# Side-chain changes in a minibinder against a Tle1-like phospholipase domain

The site posed a problem of mixed chemistry: a binder had to cover a largely nonpolar helical surface while accommodating the backbone groups and polar side chains of neighboring loops. The target was the Tle1-like catalytic domain of a type VI secretion phospholipase effector from Mycobacteriaceae, and the binder was a helical protein of 79 residues. All structures were computed, and all binding outcomes were predicted from them, not measured.

Target sequence: MTMGKNIVICFDGTGNQIRAAGNTNVVRGYDMVIHDQTDRQISYYDPGVGTDPAIGTYAPAGQFVARILGFAFGIGLRAKLAQAYTYLIERWQPGDRIFIFGFSRGAFCARGLAGLLNSVGMLRPGSQNLVPYAVSLYAQSCASWSPERWDQLHSFSRTLARREDGKFAIPITYLGLWDTVSAPGIFKRNMQWPYAPSVPNAQAGRHAVSIDEKRRPYREYLIKSLGDERLVDEAWFAGIHSDIGGDYADDDRLSDIALKWVIEGAAEHGLLVNTEKYQRYCSVEPTYAMGKIHRVNWLWALLIFRRRHIPDGAWIHASVADRMTEDKSYRPPLPEHTAIVDAQWATPATDIRM

Starting design: SREKRLEQVLAVLVTLIRKDKDEFVVMAALSRLAMYINEDDVRILRRRLLKKARNEKQREKAKRIIKILRRKVREFEAQ

Folding the sequences together gives this model.
Amino acid sequence: MTMGKNIVICFDGTGNQIRAAGNTNVVRGYDMVIHDQTDRQISYYDPGVGTDPAIGTYAPAGQFVARILGFAFGIGLRAKLAQAYTYLIERWQPGDRIFIFGFSRGAFCARGLAGLLNSVGMLRPGSQNLVPYAVSLYAQSCASWSPERWDQLHSFSRTLARREDGKFAIPITYLGLWDTVSAPGIFKRNMQWPYAPSVPNAQAGRHAVSIDEKRRPYREYLIKSLGDERLVDEAWFAGIHSDIGGDYADDDRLSDIALKWVIEGAAEHGLLVNTEKYQRYCSVEPTYAMGKIHRVNWLWALLIFRRRHIPDGAWIHASVADRMTEDKSYRPPLPEHTAIVDAQWATPATDIRM
Amino acid sequence: SREKRLEQVLAVLVTLIRKDKDEFVVMAALSRLAMYINEDDVRILRRRLLKKARNEKQREKAKRIIKILRRKVREFEAQ
Repeated sequence: MTMGKNIVICFDGTGNQIRAAGNTNVVRGYDMVIHDQTDRQISYYDPGVGTDPAIGTYAPAGQFVARILGFAFGIGLRAKLAQAYTYLIERWQPGDRIFIFGFSRGAFCARGLAGLLNSVGMLRPGSQNLVPYAVSLYAQSCASWSPERWDQLHSFSRTLARREDGKFAIPITYLGLWDTVSAPGIFKRNMQWPYAPSVPNAQAGRHAVSIDEKRRPYREYLIKSLGDERLVDEAWFAGIHSDIGGDYADDDRLSDIALKWVIEGAAEHGLLVNTEKYQRYCSVEPTYAMGKIHRVNWLWALLIFRRRHIPDGAWIHASVADRMTEDKSYRPPLPEHTAIVDAQWATPATDIRM
Repeated sequence: SREKRLEQVLAVLVTLIRKDKDEFVVMAALSRLAMYINEDDVRILRRRLLKKARNEKQREKAKRIIKILRRKVREFEAQ
């Protein structure tokens, strides 16, 4: 069977900054993928809308600031979704393999793109003028979806999306995520983007989740199980939000571990990765488990009241267990039943090709 | 009250100069803020925001976003 090309979509959380040091795992993953074989793999990178709320959001004006920035982030996320969807519409052919990566709110956008592809499908080439309407139907800021909204979305899809064997839902070959956080909705409503919680069209994936993040605006957004049909592996890692997704210039050992785990999953599913860069980014050592867990600003500590809840049966990355062994003071509140995964995480990074 | 409103808007503007944010986010925030203030308020906010800038980078951001905010306020009032 003739294999289609890989299409790699990357949604970053940094907001517009690529730096000499302290880049996110999305930038580092994007750097690792092969870009010079466009008949086999093409790619798209979006710097995202930003990850850090302002320090002043907990001042007396803080509810107003949160409302305005929440509104603005929602508009920004929809724009990024529209841009990525347009990229796909122009380049996707039946048989192509879609890989989507994201960090933080970029991870939410990655899951939203997958959900858009599951609910609407792929518009025909030349239909780019309809993308804003498709996104407005899909990415609404409401608490729940009425039957009328679903009918409108499905009617749009039936009329305008491509059909492949009578189906409009587009499979996602791999979903690579670092610490998803949701976007706040307008007027205290969370955004309810269809299929973003469960991503049922993802055929595989890895979601690296932060154990030690405590800031309430960075509350975890786990992959929702739909019985036995979820294929995205979700594992918990030591560190706060950016210790998992990158962005620290002083110590990135923890984020290297999460980078390696997510990228290796993608390579197992056909992502084309430059071997030299993979070896450079992903040659972790056992001592990386002791990387710095960064601290949040003291003002957050006055307002942060929620440890993340690690659900019973959760996957815990082996580097967490290694850290707990080496540092007797590190005792995250693990549930009674856990599975330790990726026991070979500290082996040399040698060859990652298909 | 007007003063409470100005304090709230100033807090958003301070947030926008302290951290790099995507242009869609900045523009959407300024468009929304324009609904809460008039041109006289913008003059007050410019003065106060420039006092809150901690370095020249933040001062230049402040000048830029105030210019955009004034334009959006004029557009909103003209409807």

Each variant was made from, and compared with, the best design to that point, called the working design. All mutations were in the binder.

## 1. T15V and F24G

T15, in the binder's first helix, only grazed target V65 and L69. F24, in the second helix, lay against target A79. When T15V and F24G were introduced, predicted binding improved, and this variant became the working design.

V15 packed on target L69, while G24 made no lasting contact. Replacing a hydroxyl with a methyl group probably suited the nonpolar surface, although the two mutations were not separated.

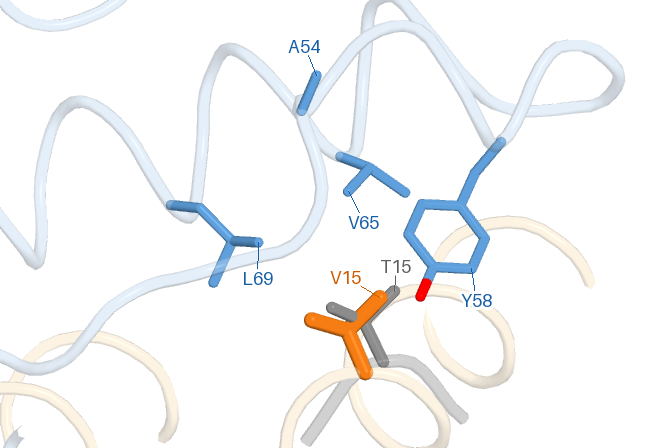
T15V near target A54, Y58, V65 and L69, with the old side chain in gray, the new one in orange and target residues in blue. Dashes in these pictures mark polar contacts in a single prediction; the description keeps to bonds found in a majority of the models.

## 2. Q8M, D20S and K21Y

Q8, in the first helix, rested on target F64. In the loop after that helix, D20 hydrogen-bonded to target Q17, and K21 brushed target G15, V49, T51 and D52. According to the structural model, Q8M, D20S and K21Y increased binding, and all three were carried forward.

Y21 packed on target G50 and F73 and hydrogen-bonded to the T51 backbone. S20 bonded to the target's G15 backbone and lay against Q17, while M8 touched target A61 and F64. Binder V15 gained target P53, and V9 lost target F64. Firmer anchoring of the loop plausibly explained the gain.

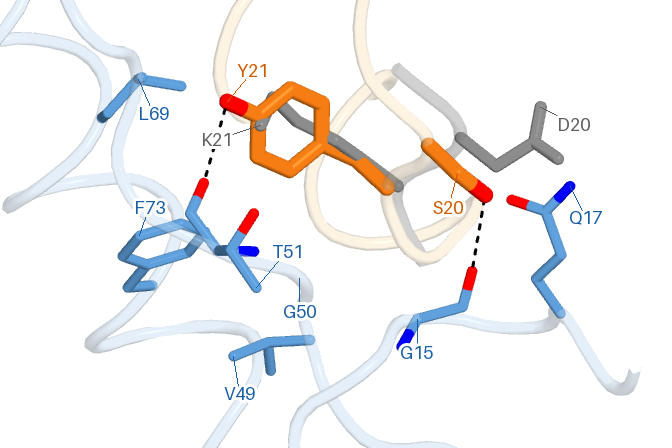
K21Y and D20S near target G15, Q17, G50, T51 and F73.

## 3. V15A and Y36D

V15 packed on target P53, and Y36, in the second helix, on target F64. Once V15A and Y36D were introduced, the binder was predicted to be neither tighter nor weaker, so the working design stood.

A15 only skimmed target P53, V65 and L69, and D36 scarcely reached F64. Neither original contact appeared essential.

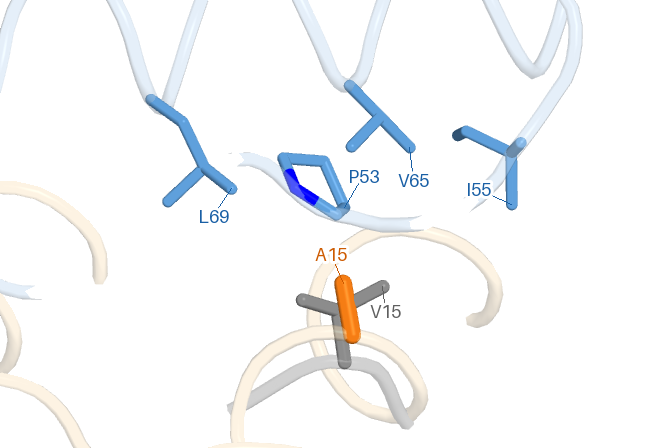
V15A near target P53, I55, V65 and L69.

## 4. Y21L and R32Y

Y21 lay on target G50 and F73 and bonded to the T51 backbone. R32, in the second helix, lay along target I68 and F71. With Y21L and R32Y introduced, predicted affinity fell sharply, and both were discarded.

Y32 kept the arginine's partners and binder V15 gained target L69, but L21 retained only F73. Leucine has no flat ring or hydroxyl, so weaker anchoring to the target loop was a likely cause, though R32Y may have contributed.

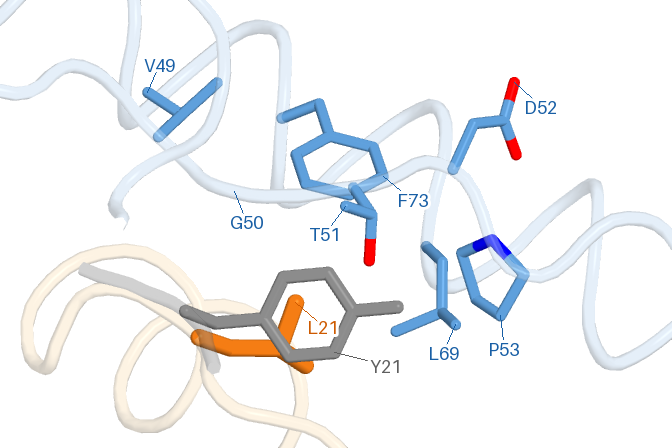
Y21L near target G50, T51, L69 and F73.

## 5. M8Q and K19M

M8 touched target A61 and F64, and K19, in the binder's loop, packed on target P53. When M8Q and K19M were introduced, modeled binding improved, and this variant became the working design.

The restored Q8 touched only F64, which binder V9 also regained. M19 made just glancing contact with target T51, D52 and P53. The contacts did not clearly explain the gain, but methionine at position 8 was evidently dispensable.

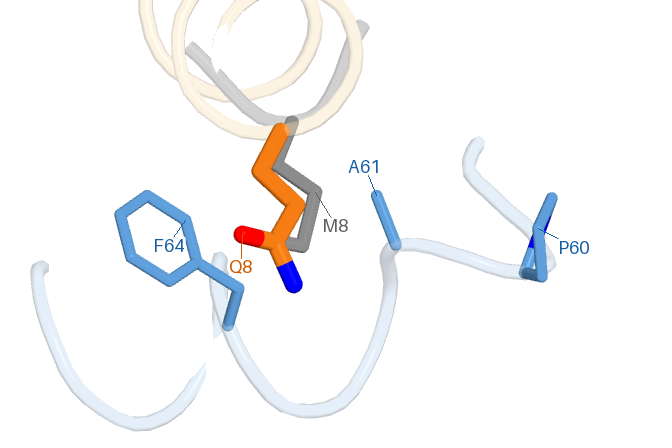
M8Q near target P60, A61 and F64.

## 6. A11V, V14I and V25I

A11 and V14, in the first helix, both rested on target Y58. V25, in the second, sat against target V49, A72 and F73. According to the structural model, A11V, V14I and V25I greatly decreased binding, and none was kept.

V11 added target A61 and V65, I14 nearly lost Y58, and I25 kept the valine's partners. In the binder's loop, S20 lost its bond to target G15, Y21 its packing on L69, and D22 its packing on K80. The added bulk may have unseated the loop.

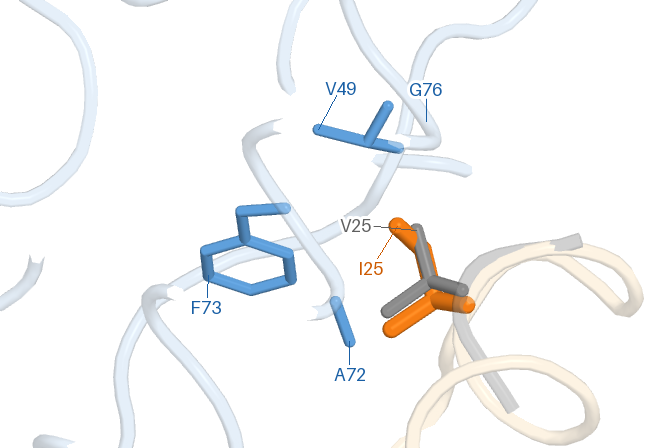
V25I near target V49, A72, F73 and G76.

## 7. V14I and V25L

V14 again started on target Y58, and V25 on target V49, A72 and F73. Once V14I and V25L were introduced, the binder was predicted to be weaker, and the variant was set aside.

I14 had no persistent contact, L25 reached no new partner, and binder Y21 lost target L69. Valine may already have filled position 25, but V14I, shared with the previous variant, could also have been responsible.

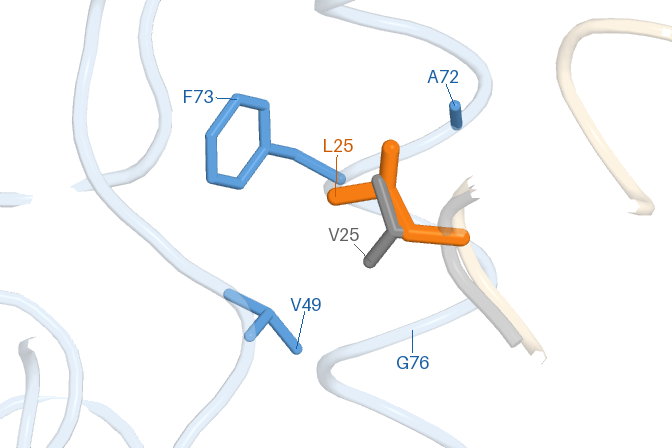
V25L near target V49, A72, F73 and G76.

## 8. V25Y and L33I

V25 touched target V49, A72 and F73, while L33, farther along the second helix, packed on target F64 and I68. With V25Y and L33I introduced, computed affinity dropped steeply, and neither was retained.

Y25 kept those partners and added packing and a backbone hydrogen bond with target L69, but I33 lost F64. Binder V15 lost target P53, S20 its bond to G15, and Y21 its packing on G50. The large ring probably gained its contacts at the expense of its neighbors.

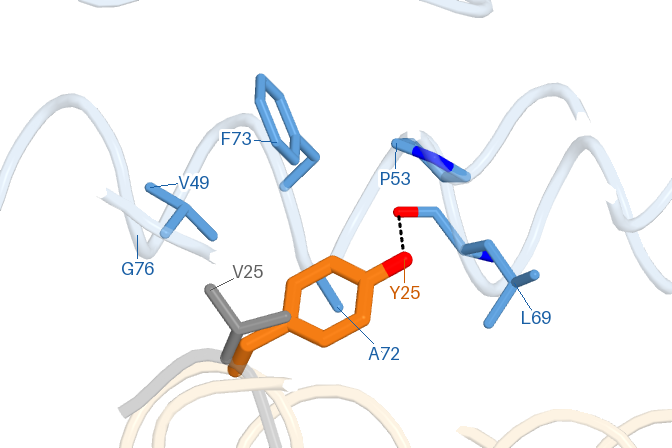
V25Y near target V49, P53, L69, A72 and F73.

## 9. V12T, D22S and K57R

V12, in the first helix, packed on target F64, V65 and I68. D22, in the loop, packed on target V49 and K80, forming a backbone-to-backbone hydrogen bond with the former and a salt bridge with the latter. K57, in the fourth helix, had no regular contact. When V12T, D22S and K57R were introduced, predicted binding declined, and the working design was unchanged.

T12 held only I68, S22 kept V49 but lost K80, and R57 remained uninvolved. Binder Q8 gained target A61. Either the lost salt bridge or a hydroxyl placed among nonpolar residues could have caused the decline.

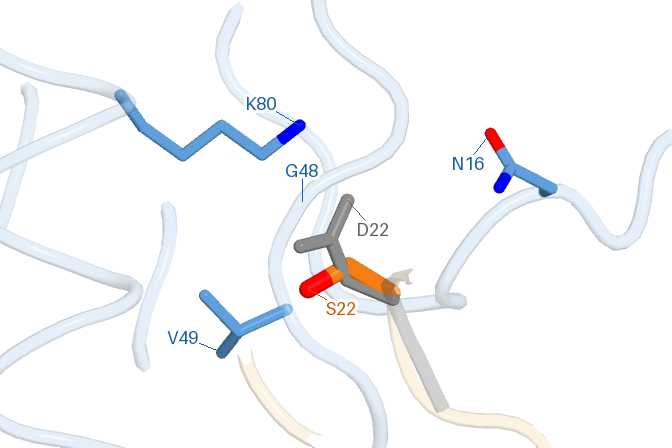
D22S near target N16, G48, V49 and K80.

## 10. V9L and A29G

V9, in the first helix, packed on target F64, and A29, in the second, lightly touched target I68 and A72. According to the structural model, V9L and A29G severely decreased binding, and both were dropped.

The binder could not be placed reliably, so no new contacts were assigned. Glycine may have destabilized the second helix, or leucine may have crowded F64.

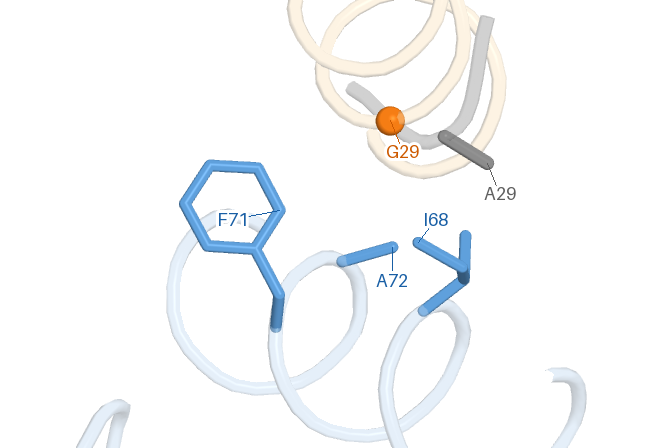
A29G near target I68, F71 and A72, with the variant laid onto the earlier design's pose.

## 11. V12I and L33F

V12 and L33 both touched target F64 and I68, and V12 also reached V65. Once V12I and L33F were introduced, the binder was predicted to be much weaker, and neither was adopted.

Both new residues kept the same partners, but binder Y36 lost target F64 and Y21 lost target L69. Enlarging two side chains over one patch may have overfilled it.

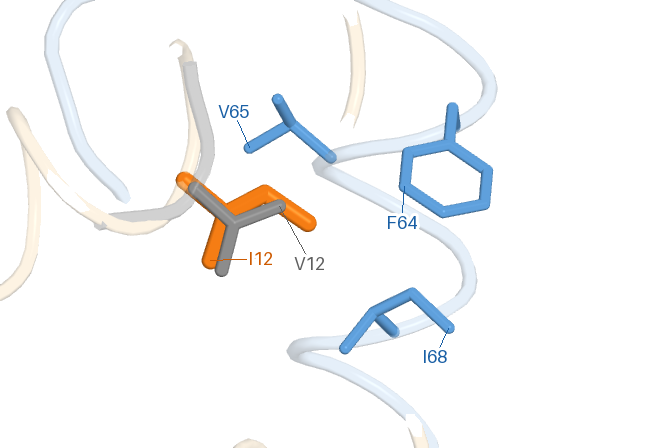
V12I near target F64, V65 and I68.

## 12. A28V and R32L

In the second helix, A28 faced target A72 and I75, and R32 lay along target I68 and F71. With A28V and R32L introduced, modeled affinity fell, and the variant was discarded.

V28 added F71 and L32 kept the arginine's partners, while binder Y21 lost target L69. A larger residue at position 28 may have held the helices slightly apart, though its effect was not isolated.

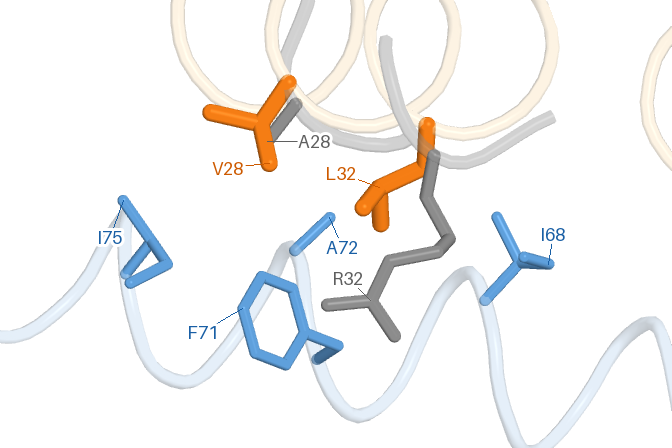
A28V and R32L near target I68, F71, A72 and I75.

## 13. Q8L, A11Y and R32I

Q8 rested on target F64, A11 on Y58, and R32 on I68 and F71. When Q8L, A11Y and R32I were introduced, predicted binding declined markedly, and none was carried forward.

L8 added target A61, and Y11 exchanged Y58 for A61 and V65. I32 hardly reached its partners, and binder V9 lost F64. Tyrosine was possibly too large for position 11, and isoleucine ill-shaped for the surface that arginine had covered.

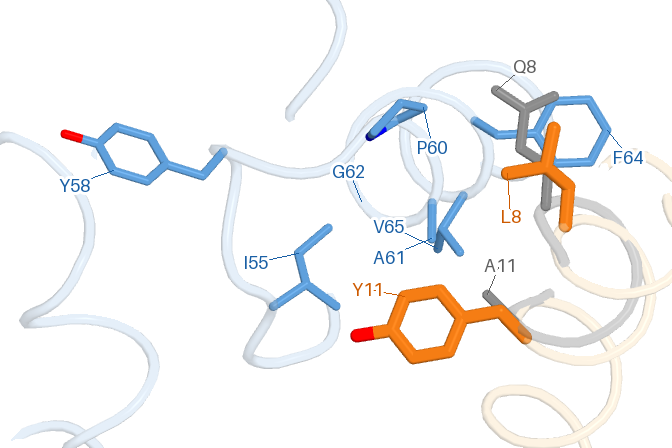
Q8L and A11Y near target Y58, A61, F64 and V65.

## 14. V12L and V15I

V12 packed on target F64, V65 and I68, and V15 on target P53 and Y58. According to the structural model, V12L and V15I left binding essentially unaffected, so the working design was retained.

L12 traded F64 for L69, and I15 traded Y58 for V65. Binder Q8 gained target A61, while L33 lost target I68. This face apparently tolerated some nonpolar repacking, with gains offsetting losses.

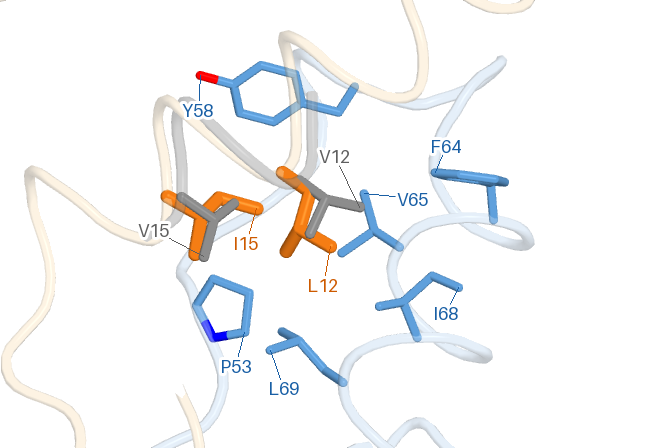
V12L and V15I near target P53, Y58, F64, V65, I68 and L69.

## 15. D22E and A28K

D22 bonded to the target's V49 backbone and paired with K80, and A28 faced target A72 and I75. Once D22E and A28K were introduced, the binder was predicted to be far weaker, and both were rejected.

E22 kept the hydrogen bond and salt bridge but no longer packed on K80, and K28 kept the alanine's partners. Binder S20 switched its bond from target G15 to T51, V15 moved from target P53 to L69, Q8 gained A61, and V9 lost F64. A long, charged residue on nonpolar surface, or the longer acid, may have shifted the binder.

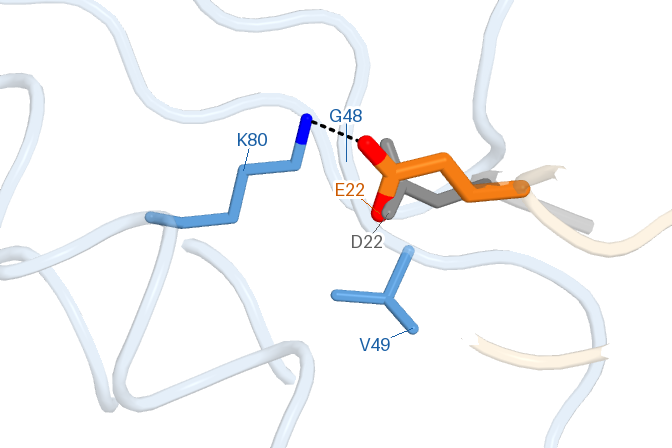
D22E near target G48, V49 and K80.

## 16. Q8D and R32W

Q8 touched target F64, and R32 touched target I68 and F71. With Q8D and R32W introduced, computed affinity fell, and the working design stood.

Both replacements kept those partners, although binder Y21 lost target L69. The contacts explained little, but a carboxylate beside F64 may have been costly to desolvate.

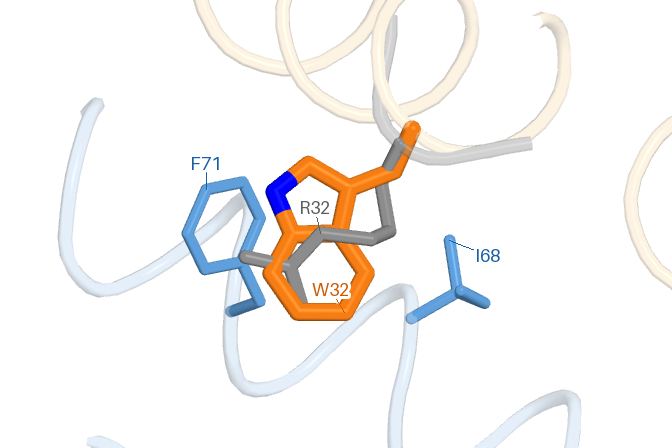
R32W near target I68 and F71.

## 17. V25S and A29L

V25 packed on target V49, A72 and F73, while A29, a turn later, grazed target I68 and A72. When V25S and A29L were introduced, predicted binding declined drastically, and neither was kept.

No dependable binding geometry emerged. Serine may have removed needed nonpolar packing, and leucine may not have fitted between the helices.

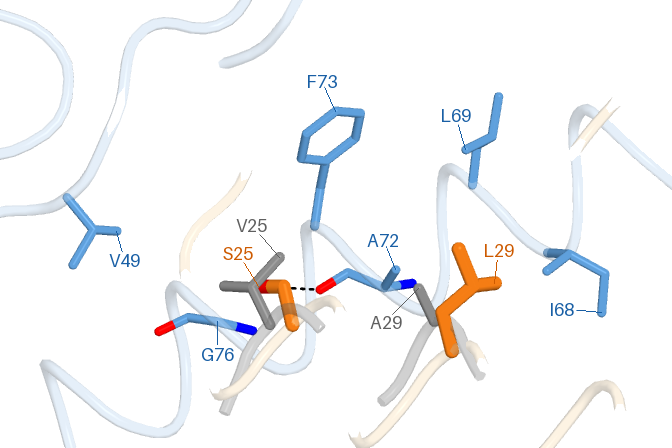
V25S and A29L near target V49, I68, L69, A72 and F73.

## The final design

Variant 5 was the best overall, carrying T15V, K19M, D20S, K21Y and F24G relative to the start. It was predicted to bind far better than the starting design, with a confidently modeled interface.

Final design: SREKRLEQVLAVLVVLIRMSYDEGVVMAALSRLAMYINEDDVRILRRRLLKKARNEKQREKAKRIIKILRRKVREFEAQ

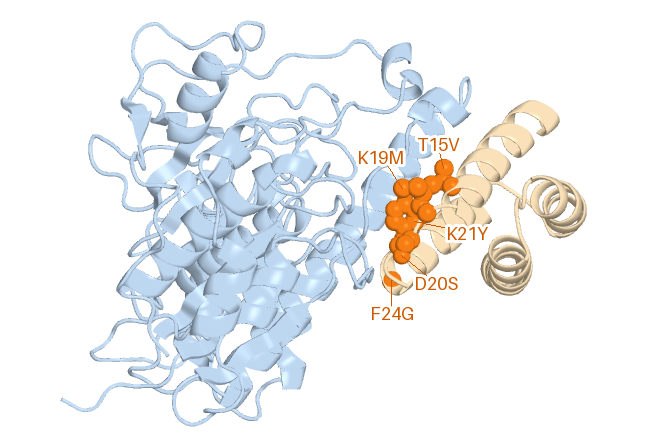
The whole final complex, with the target in pale blue, the binder in pale orange and side chains that differ from the start as orange spheres.

## What the predictions favored

Because mutations always came in groups, each preference was an inference. The predictions favored a binder loop anchored by serine at position 20 against target G15 and Q17, tyrosine at 21 against G50, T51, L69 and F73, and aspartate at 22 against V49 and K80.

On the helices, they favored compact nonpolar residues: valine at 25 against target V49, A72 and F73, alanine at 28 and 29 near A72, and alanine at 11 and valine at 14 against Y58. Valine at 9, valine or leucine at 12, and leucine at 33 suited the patch around target F64 and I68. No variant replacing binder R32, which covered target I68 and F71, matched the working design. Position 15 accepted alanine, valine or isoleucine, and Y36 appeared replaceable.

The changes to avoid were added bulk at positions 11, 25, 28, 29 and 33, polar or charged replacements at 12, 25 and 28, glycine at 29, and anything that loosened the loop's hold on the target.